Client: This site asks a binder to cover exposed, oily side chains amid acidic groups that are costly to strip of water. The target is a STAS/SEC14 domain-containing protein from Flammeovirga.

Target sequence: MEYELVYQSEYITNFWNAPNKILRTIWTTPISMPEEVYRQEVLSHLDITQKYAPQGMLVDSKNAYYNVMPETQDWINQKFVGVVADIGLTKVAWIVSEDFFAQISFDQFIDDAKDQQALKIQYFTNNEEAIEWLLK

Starting minibinder: MKYRLEVELEDDGEIRPIIIEAENVEEKLKYVAKMFGLEPTIEDDTFHIYKDGREAYRIKITLLE

This is the structural model for those sequences.
Amino acid sequence: MEYELVYQSEYITNFWNAPNKILRTIWTTPISMPEEVYRQEVLSHLDITQKYAPQGMLVDSKNAYYNVMPETQDWINQKFVGVVADIGLTKVAWIVSEDFFAQISFDQFIDDAKDQQALKIQYFTNNEEAIEWLLK
Amino acid sequence: MKYRLEVELEDDGEIRPIIIEAENVEEKLKYVAKMFGLEPTIEDDTFHIYKDGREAYRIKITLLE
């Protein structure tokens, strides 16, 4: 699959595959970073998602180590619900973090997001299986 | 329910506190441990997680409500 680099910061990289309308986002975060910076990166991710209106998202957290606090998890879900509804997103493939504790924090808000009506979120350990699932 | 997890890392000397919210913290920890190919056991309020037969993490669980 061919990807276009459409956004890059210190912490996230967004790739767009126009033929299949897949947004691939790679999160690379340290264990410690300012909460406000993290929230700004989440807003950047959501802005790109809104702009491209993907049919499917691939979120790669393999190298994401930041632990998301419960209050921030709730905040993420509030913002994400609005975007999902607006663009009609139905699938998110999530590449699990290599950090056990970061993954616990991600799973907390992913579990909440799975309660969304039409949205399907599934975990993967590799990109090939994730992309295969997104294309179904 | 909110829980405080106090994680003793292999490097020692530092306890990494983590706050989680779950209906069943035991099931949540087992579920995520399974994603990592880890073997969890629970003894009282302590979660012992093994990798290749060696204890990788020790997690004390406290209910915060």
């Amino acid at each position: 699959m061919e990807y276009e680099l459409v956004y890059q910061s210190e912490y996230i990289t967004n790739f767009w595959n126009a033929p299949n309308k897949i947004l691939r986002t790679i999160w690379t975060t340290p264990i410690s970073m300012p909460e406000e910076v993290y929230r700004q990166e989440v807003l950047s991710h959501l802005d790109i998602t809104q702009k491209y209106a993907p049919q499917g998202m691939l979120v790669d957290s393999k190298n994401a180590y930041y632990n998301v606090m419960p209050e921030t998890q709730d905040w993420i879900n509030q913002k994400f619900v609005g975007v999902v509804a607006d663009i009609g997103l139905t699938k998110v493939a999530w590449i699990v973090s290599e950090d056990f504790f970061a993954q616990i924090s991600f799973d907390q808000f992913i579990d909440d997001a799975k309660d969304q009506q039409a949205l399907k979120i599934q975990y993967f350990t590799n990109n090939e299986e994730a992309i295969e699932w997104l294309l179904k | 329910m909110k829980y405080r997890l106090e994680v003793e890392l292999e490097d020692d000397g530092e306890i990494r506190p983590i706050i989680i919210e779950a209906e069943n913290v035991e099931e949540k920890l087992k579920y995520v441990a399974k994603m990592f190919g880890l073997e969890p056991t629970i003894e009282d309020d302590t979660f012992h997680i093994y990798k290749d037969g060696r204890e990788a993490y020790r997690i004390k669980i406290t209910l915060l409500e």

How do they meet?

Consultant: All structures and binding outcomes here are computed, not measured. The binder's helix and strands surround the target's hydrophobic F100, F101 and I104. Nearby, binder K28 forms salt bridges with target D107 and D111, binder R16 with D99, and binder K2 with E71. Each trial is compared with the reference, the best design so far.

Client: Is K28E/V32L/A33G something I'd regret ordering?

Consultant: Probably; predicted binding gets worse. Binder K28 paired with target D107 and D111, while V32 and A33 rested on target F100. The variant cannot be placed reliably. Charge repulsion, crowding by leucine or a helix loosened by glycine could each contribute.

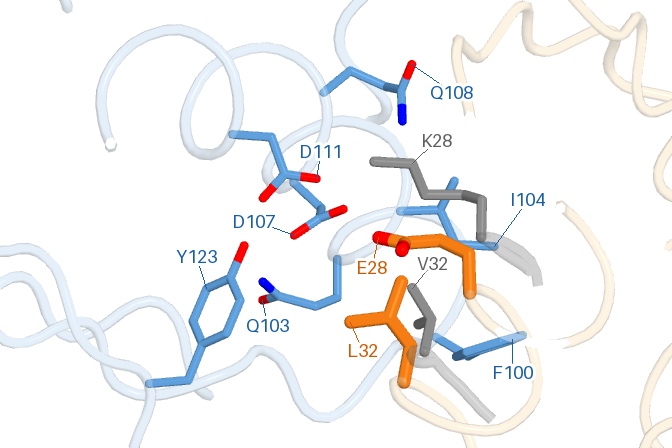
V32L and K28E near target F100, I104, D107 and D111, with old side chains gray, new ones orange and target residues blue. These views use one predicted model apiece and draw its polar contacts as dashes; the text goes by what most predictions agree on, which may be fewer bonds.

Client: Should V32K be avoided?

Consultant: Yes, modelled binding drops. Valine on the binder's helix nestled among target F100, Q103, I104 and D107. The new arrangement is uncertain, but this partly oily niche probably suits a long, charged side chain poorly.

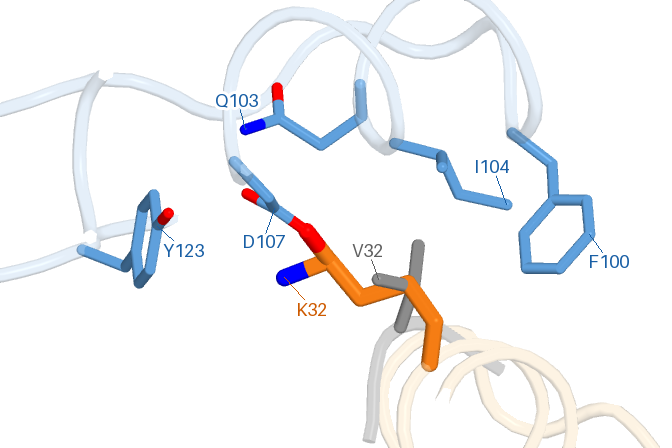
V32K beside target F100, Q103, I104 and D107.

Client: Which binds more tightly, I19T/I20Y or the reference?

Consultant: The reference, by prediction. These binder strand isoleucines lay against target P70 and Q108, respectively. With no dependable structure for the variant, I cannot separate threonine's polarity from tyrosine's bulk.

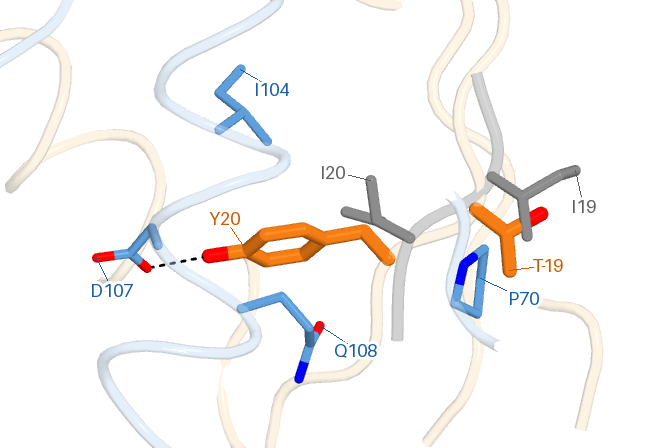
I19T/I20Y near target P70, I104 and Q108.

Client: Would I regret K28N?

Consultant: Probably; binding is expected to weaken. Its docking is unresolved, but neutral asparagine cannot replace lysine's salt bridges to target D107 and D111, which suggests the charge matters.

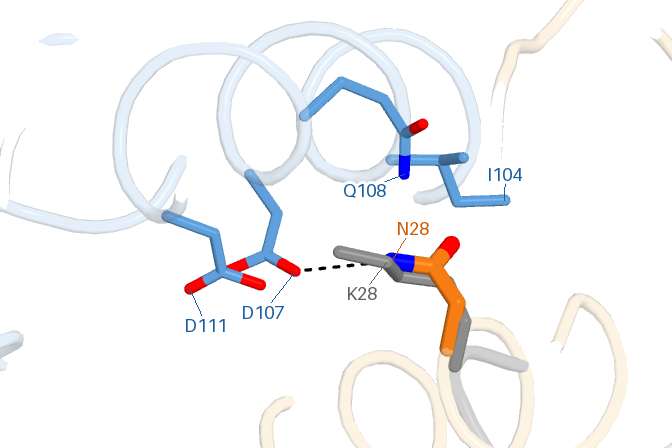
K28N near target D107, Q108 and D111.

Client: Should I avoid I18T?

Consultant: Not necessarily; it's computed to be neutral, so the reference stays. This binder strand position leaves target F101 and only grazes N67 and M69. New contacts, binder R16 on target I31 and binder L29 on target I104, may compensate.

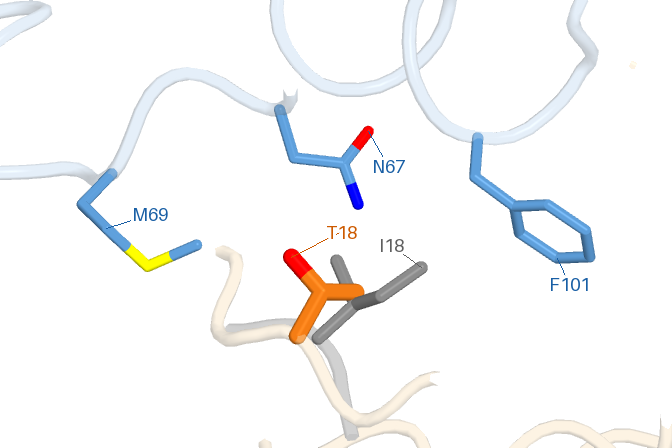
I18T with target N67, M69 and F101.

Client: Does Y31Q or the reference bind more tightly?

Consultant: Neither; they look equivalent in the predictions, and the reference stands. Tyrosine on the binder's helix leaned on target D107 and Y123, whereas glutamine merely brushes D107 and D111. Binder L29 again picks up target I104. The ring seems dispensable.

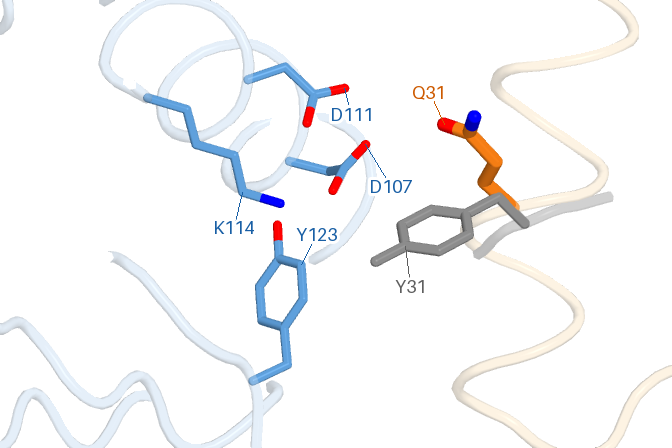
Y31Q near target D107, D111 and Y123.

Client: Would I be sorry to order I18A/M35K/F36Y?

Consultant: Probably; predicted binding falls. Binder I18 touched target F101, M35 met target Q103 and Y123, and F36 lay along target residues 97 to 100 and Q103. No trustworthy placement emerges. Every substitution reduces hydrophobic character, but none can be blamed individually.

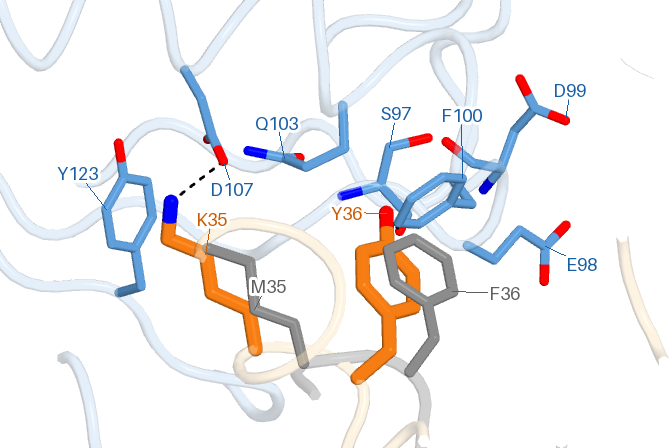
M35K and F36Y near target D99, F100, Q103 and Y123.

Client: Should Y31K be avoided?

Consultant: No, it boosts predicted binding and becomes the reference. Lysine gives up target Y123, keeps touching D107, and forms salt bridges with D107 and D111. Binder R16 and L29 gain contacts too, but those also appeared with the neutral I18T, so charge pairing is the likelier explanation.

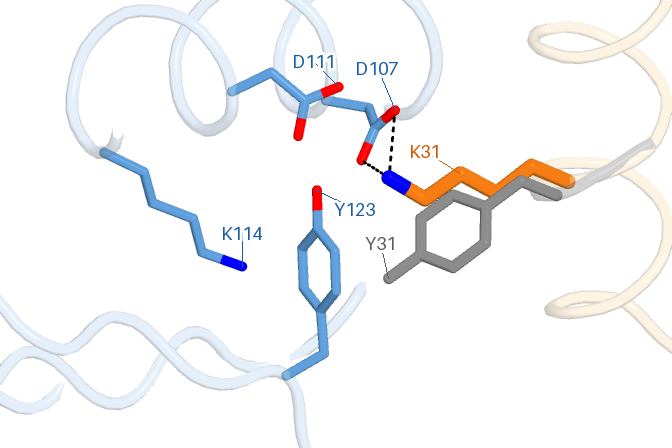
Y31K near target D107, D111 and Y123.

Client: Compare I18M/E21R with the reference: which binds more tightly?

Consultant: The variant, as modelled, and both substitutions carry forward. Methionine keeps target F101 and trades N67 for I104. Further along that binder strand, arginine exchanges a backbone hydrogen bond to target Q108 for contact with P70 and salt bridges to D74 and D112. Binder L9 also replaces I59 against target F101. Reversing the charge beside two acids plausibly helps, though it isn't tested alone.

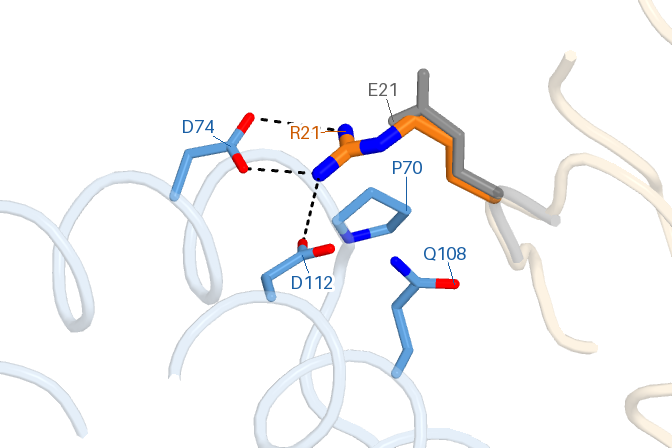
E21R among target P70, D74, Q108 and D112.

Client: Is L9Y an order I'd regret?

Consultant: Not really; computed binding is about unchanged, and the reference keeps leucine. That binder strand residue rested on target F101, while tyrosine only skims D99 and F101. Binder M18 gains target N67. Position 9 appears peripheral.

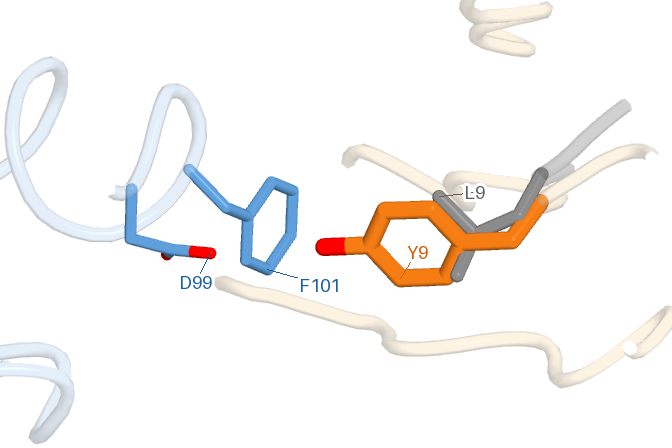
L9Y near target D99 and F101.

Client: Should I steer clear of L29R?

Consultant: Yes, predicted binding drops sharply. Leucine on the binder's helix sat against target I104. The variant has no reliable bound arrangement, but burying a charge against that hydrocarbon would probably be costly.

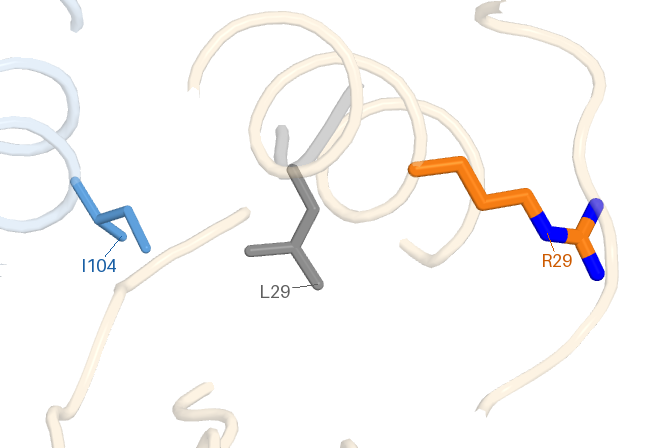
L29R laid onto the earlier design's pose, beside target I104.

Client: Which holds on better, M35F or the reference?

Consultant: The reference is predicted to. Methionine on the binder's helix reached target Q103 and Y123; phenylalanine retains only Y123, and neighboring binder F36 loses target V96. A flexible chain may fit here better than a rigid ring.

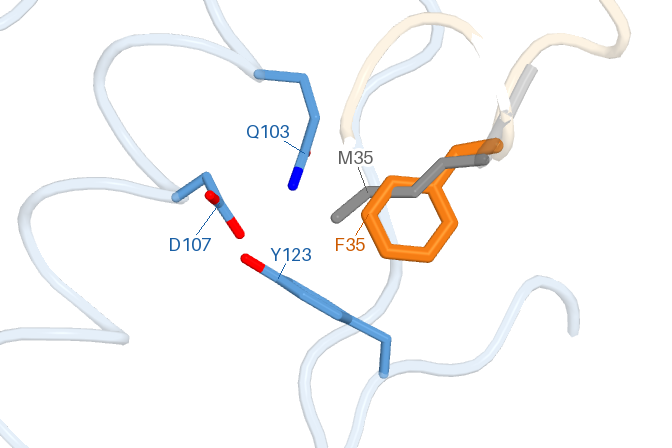
M35F near target Q103, D107 and Y123.

Client: Would I regret R16Q/K31S/I49M?

Consultant: Not really; modelled binding stays about level, and the reference is retained. Binder positions 16 and 31 lose their salt bridges to target D99, D107 and D111, while M49 keeps target F100 and binder I59 replaces L9 on target F101. The contacts don't explain why this costs so little, but those bridges are apparently not essential in this combination.

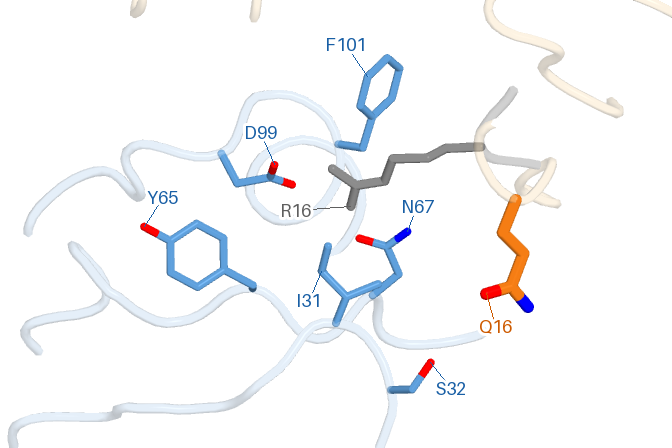
R16Q near target I31, S32, D99 and F101.

Client: Should R21K/L38M/I49L be avoided?

Consultant: No, expected binding rises, making this the reference. Lysine preserves the bridges to target D74 and D112, stays on P70 and adds Q108. Methionine in the binder's loop reaches target F100, where L38 had no lasting contact, and binder L49 stays on that ring. Fuller burial of F100 may help, but the substitutions share the credit.

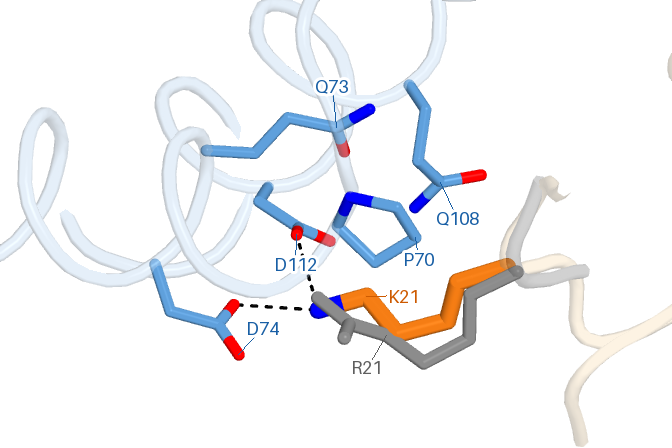
R21K among target P70, D74, Q108 and D112.

Client: Between P17D and the reference, which binds more tightly?

Consultant: P17D, in the predictions, so it is kept. Neither residue at this binder strand position steadily touches the target. Elsewhere, binder M18 gains target N67, binder I59 shifts from target F100 to F101, and binder L9 leaves F101. Removing proline might relax the strand, though the contacts give no clear cause.

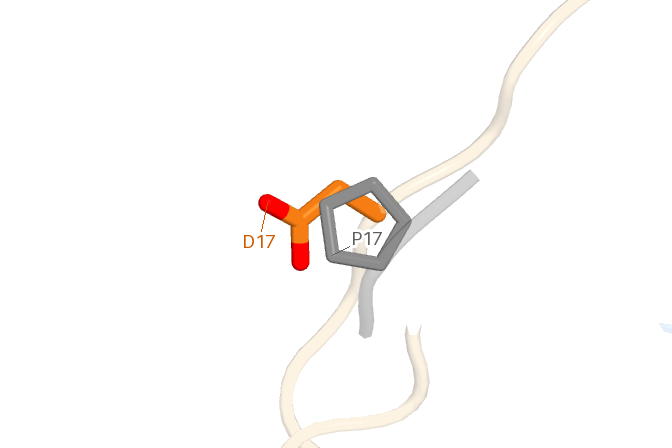
P17D, with no target residue close enough to draw.

Client: Would ordering L5T be cause for regret?

Consultant: Probably; computed binding worsens. This binder strand leucine only grazed target I104, and threonine makes no stable contact. Binder K21 loses its bridge to target D112, and binder I59 slips back to target F100. The effect may be indirect, through the binder's own packing.

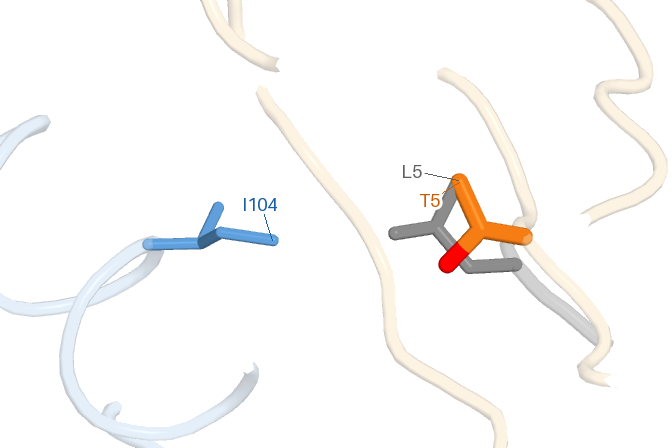
L5T near target I104.

Client: Should I pass on K28G/V32Y/M38W?

Consultant: Yes, predicted binding falls steeply. Glycine forfeits the bridges to target D107 and D111 and a hydrogen bond to Q108. Tyrosine hydrogen-bonds to target D107 but loses Q103, while tryptophan stays on F100. Binder K21 also loses target D112. Lost charge and added bulk could both matter.

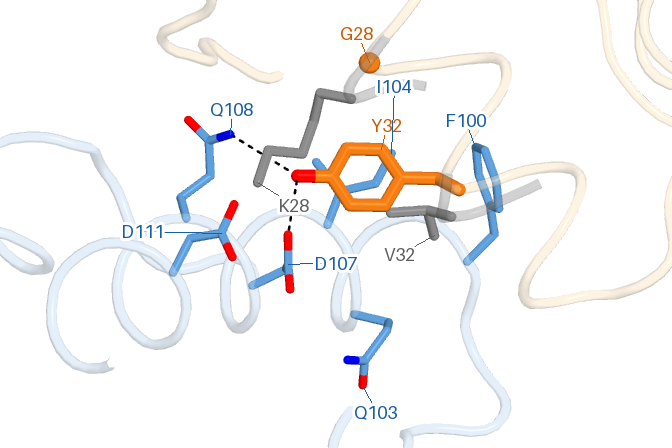
K28G and V32Y near target F100, I104, D107 and D111.

Client: Which is tighter, K21T/L29I/V32F or the reference?

Consultant: The reference, by a wide predicted margin. Threonine makes a backbone hydrogen bond to target Q108 but drops the D74 and D112 bridges. Isoleucine leaves target I104 and scarcely reaches F100; phenylalanine keeps F100 and Q103 but loses I104 and D107. Binder K2 loses target E71, and binder K31 approaches the like-charged target K114, suggesting a broader shift that no single substitution can be blamed for.

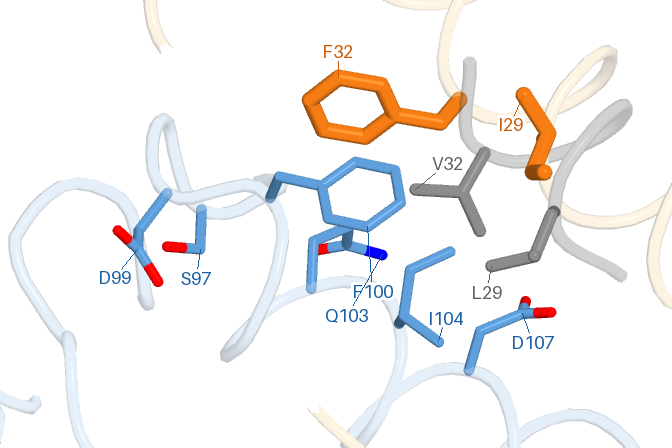
L29I and V32F near target F100, Q103, I104 and D107.

Client: Which design is best overall?

Consultant: The one carrying P17D/I18M/E21K/Y31K/L38M/I49L. It is predicted to bind far better than the start, with a confidently modelled interface.

Final sequence: MKYRLEVELEDDGEIRDMIIKAENVEEKLKKVAKMFGMEPTIEDDTFHLYKDGREAYRIKITLLE

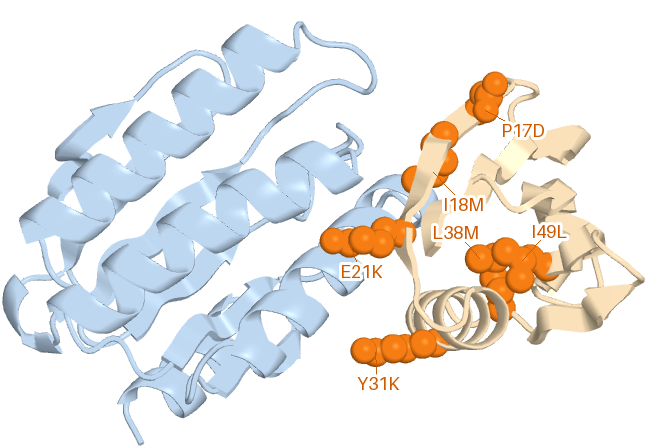
The final complex, with the target pale blue, the binder pale orange and side chains that differ from the start as orange spheres.

Client: What does this target want from a binder?

Consultant: The predictions favor a snug hydrophobic center bordered by positive charge. On the binder, compact V32 and aliphatic L29 meet target I104; F36, M38 and L49 cover target F100; V7, M18, Y57 and I59 surround target F101; and flexible M35 spans target Q103 and Y123.

Around that center, they favor lysines at binder positions 28 and 31 facing target D107 and D111, with 31 the more forgiving, and lysine or arginine at binder position 21 facing target D74 and D112. Binder L5 and D17 are preferred despite little direct contact. The predictions argue against removing the binder's positive charge at 28, putting one at 29 or 32, or placing a ring at 35. Rings at 32 also look risky, though they appear only alongside other substitutions.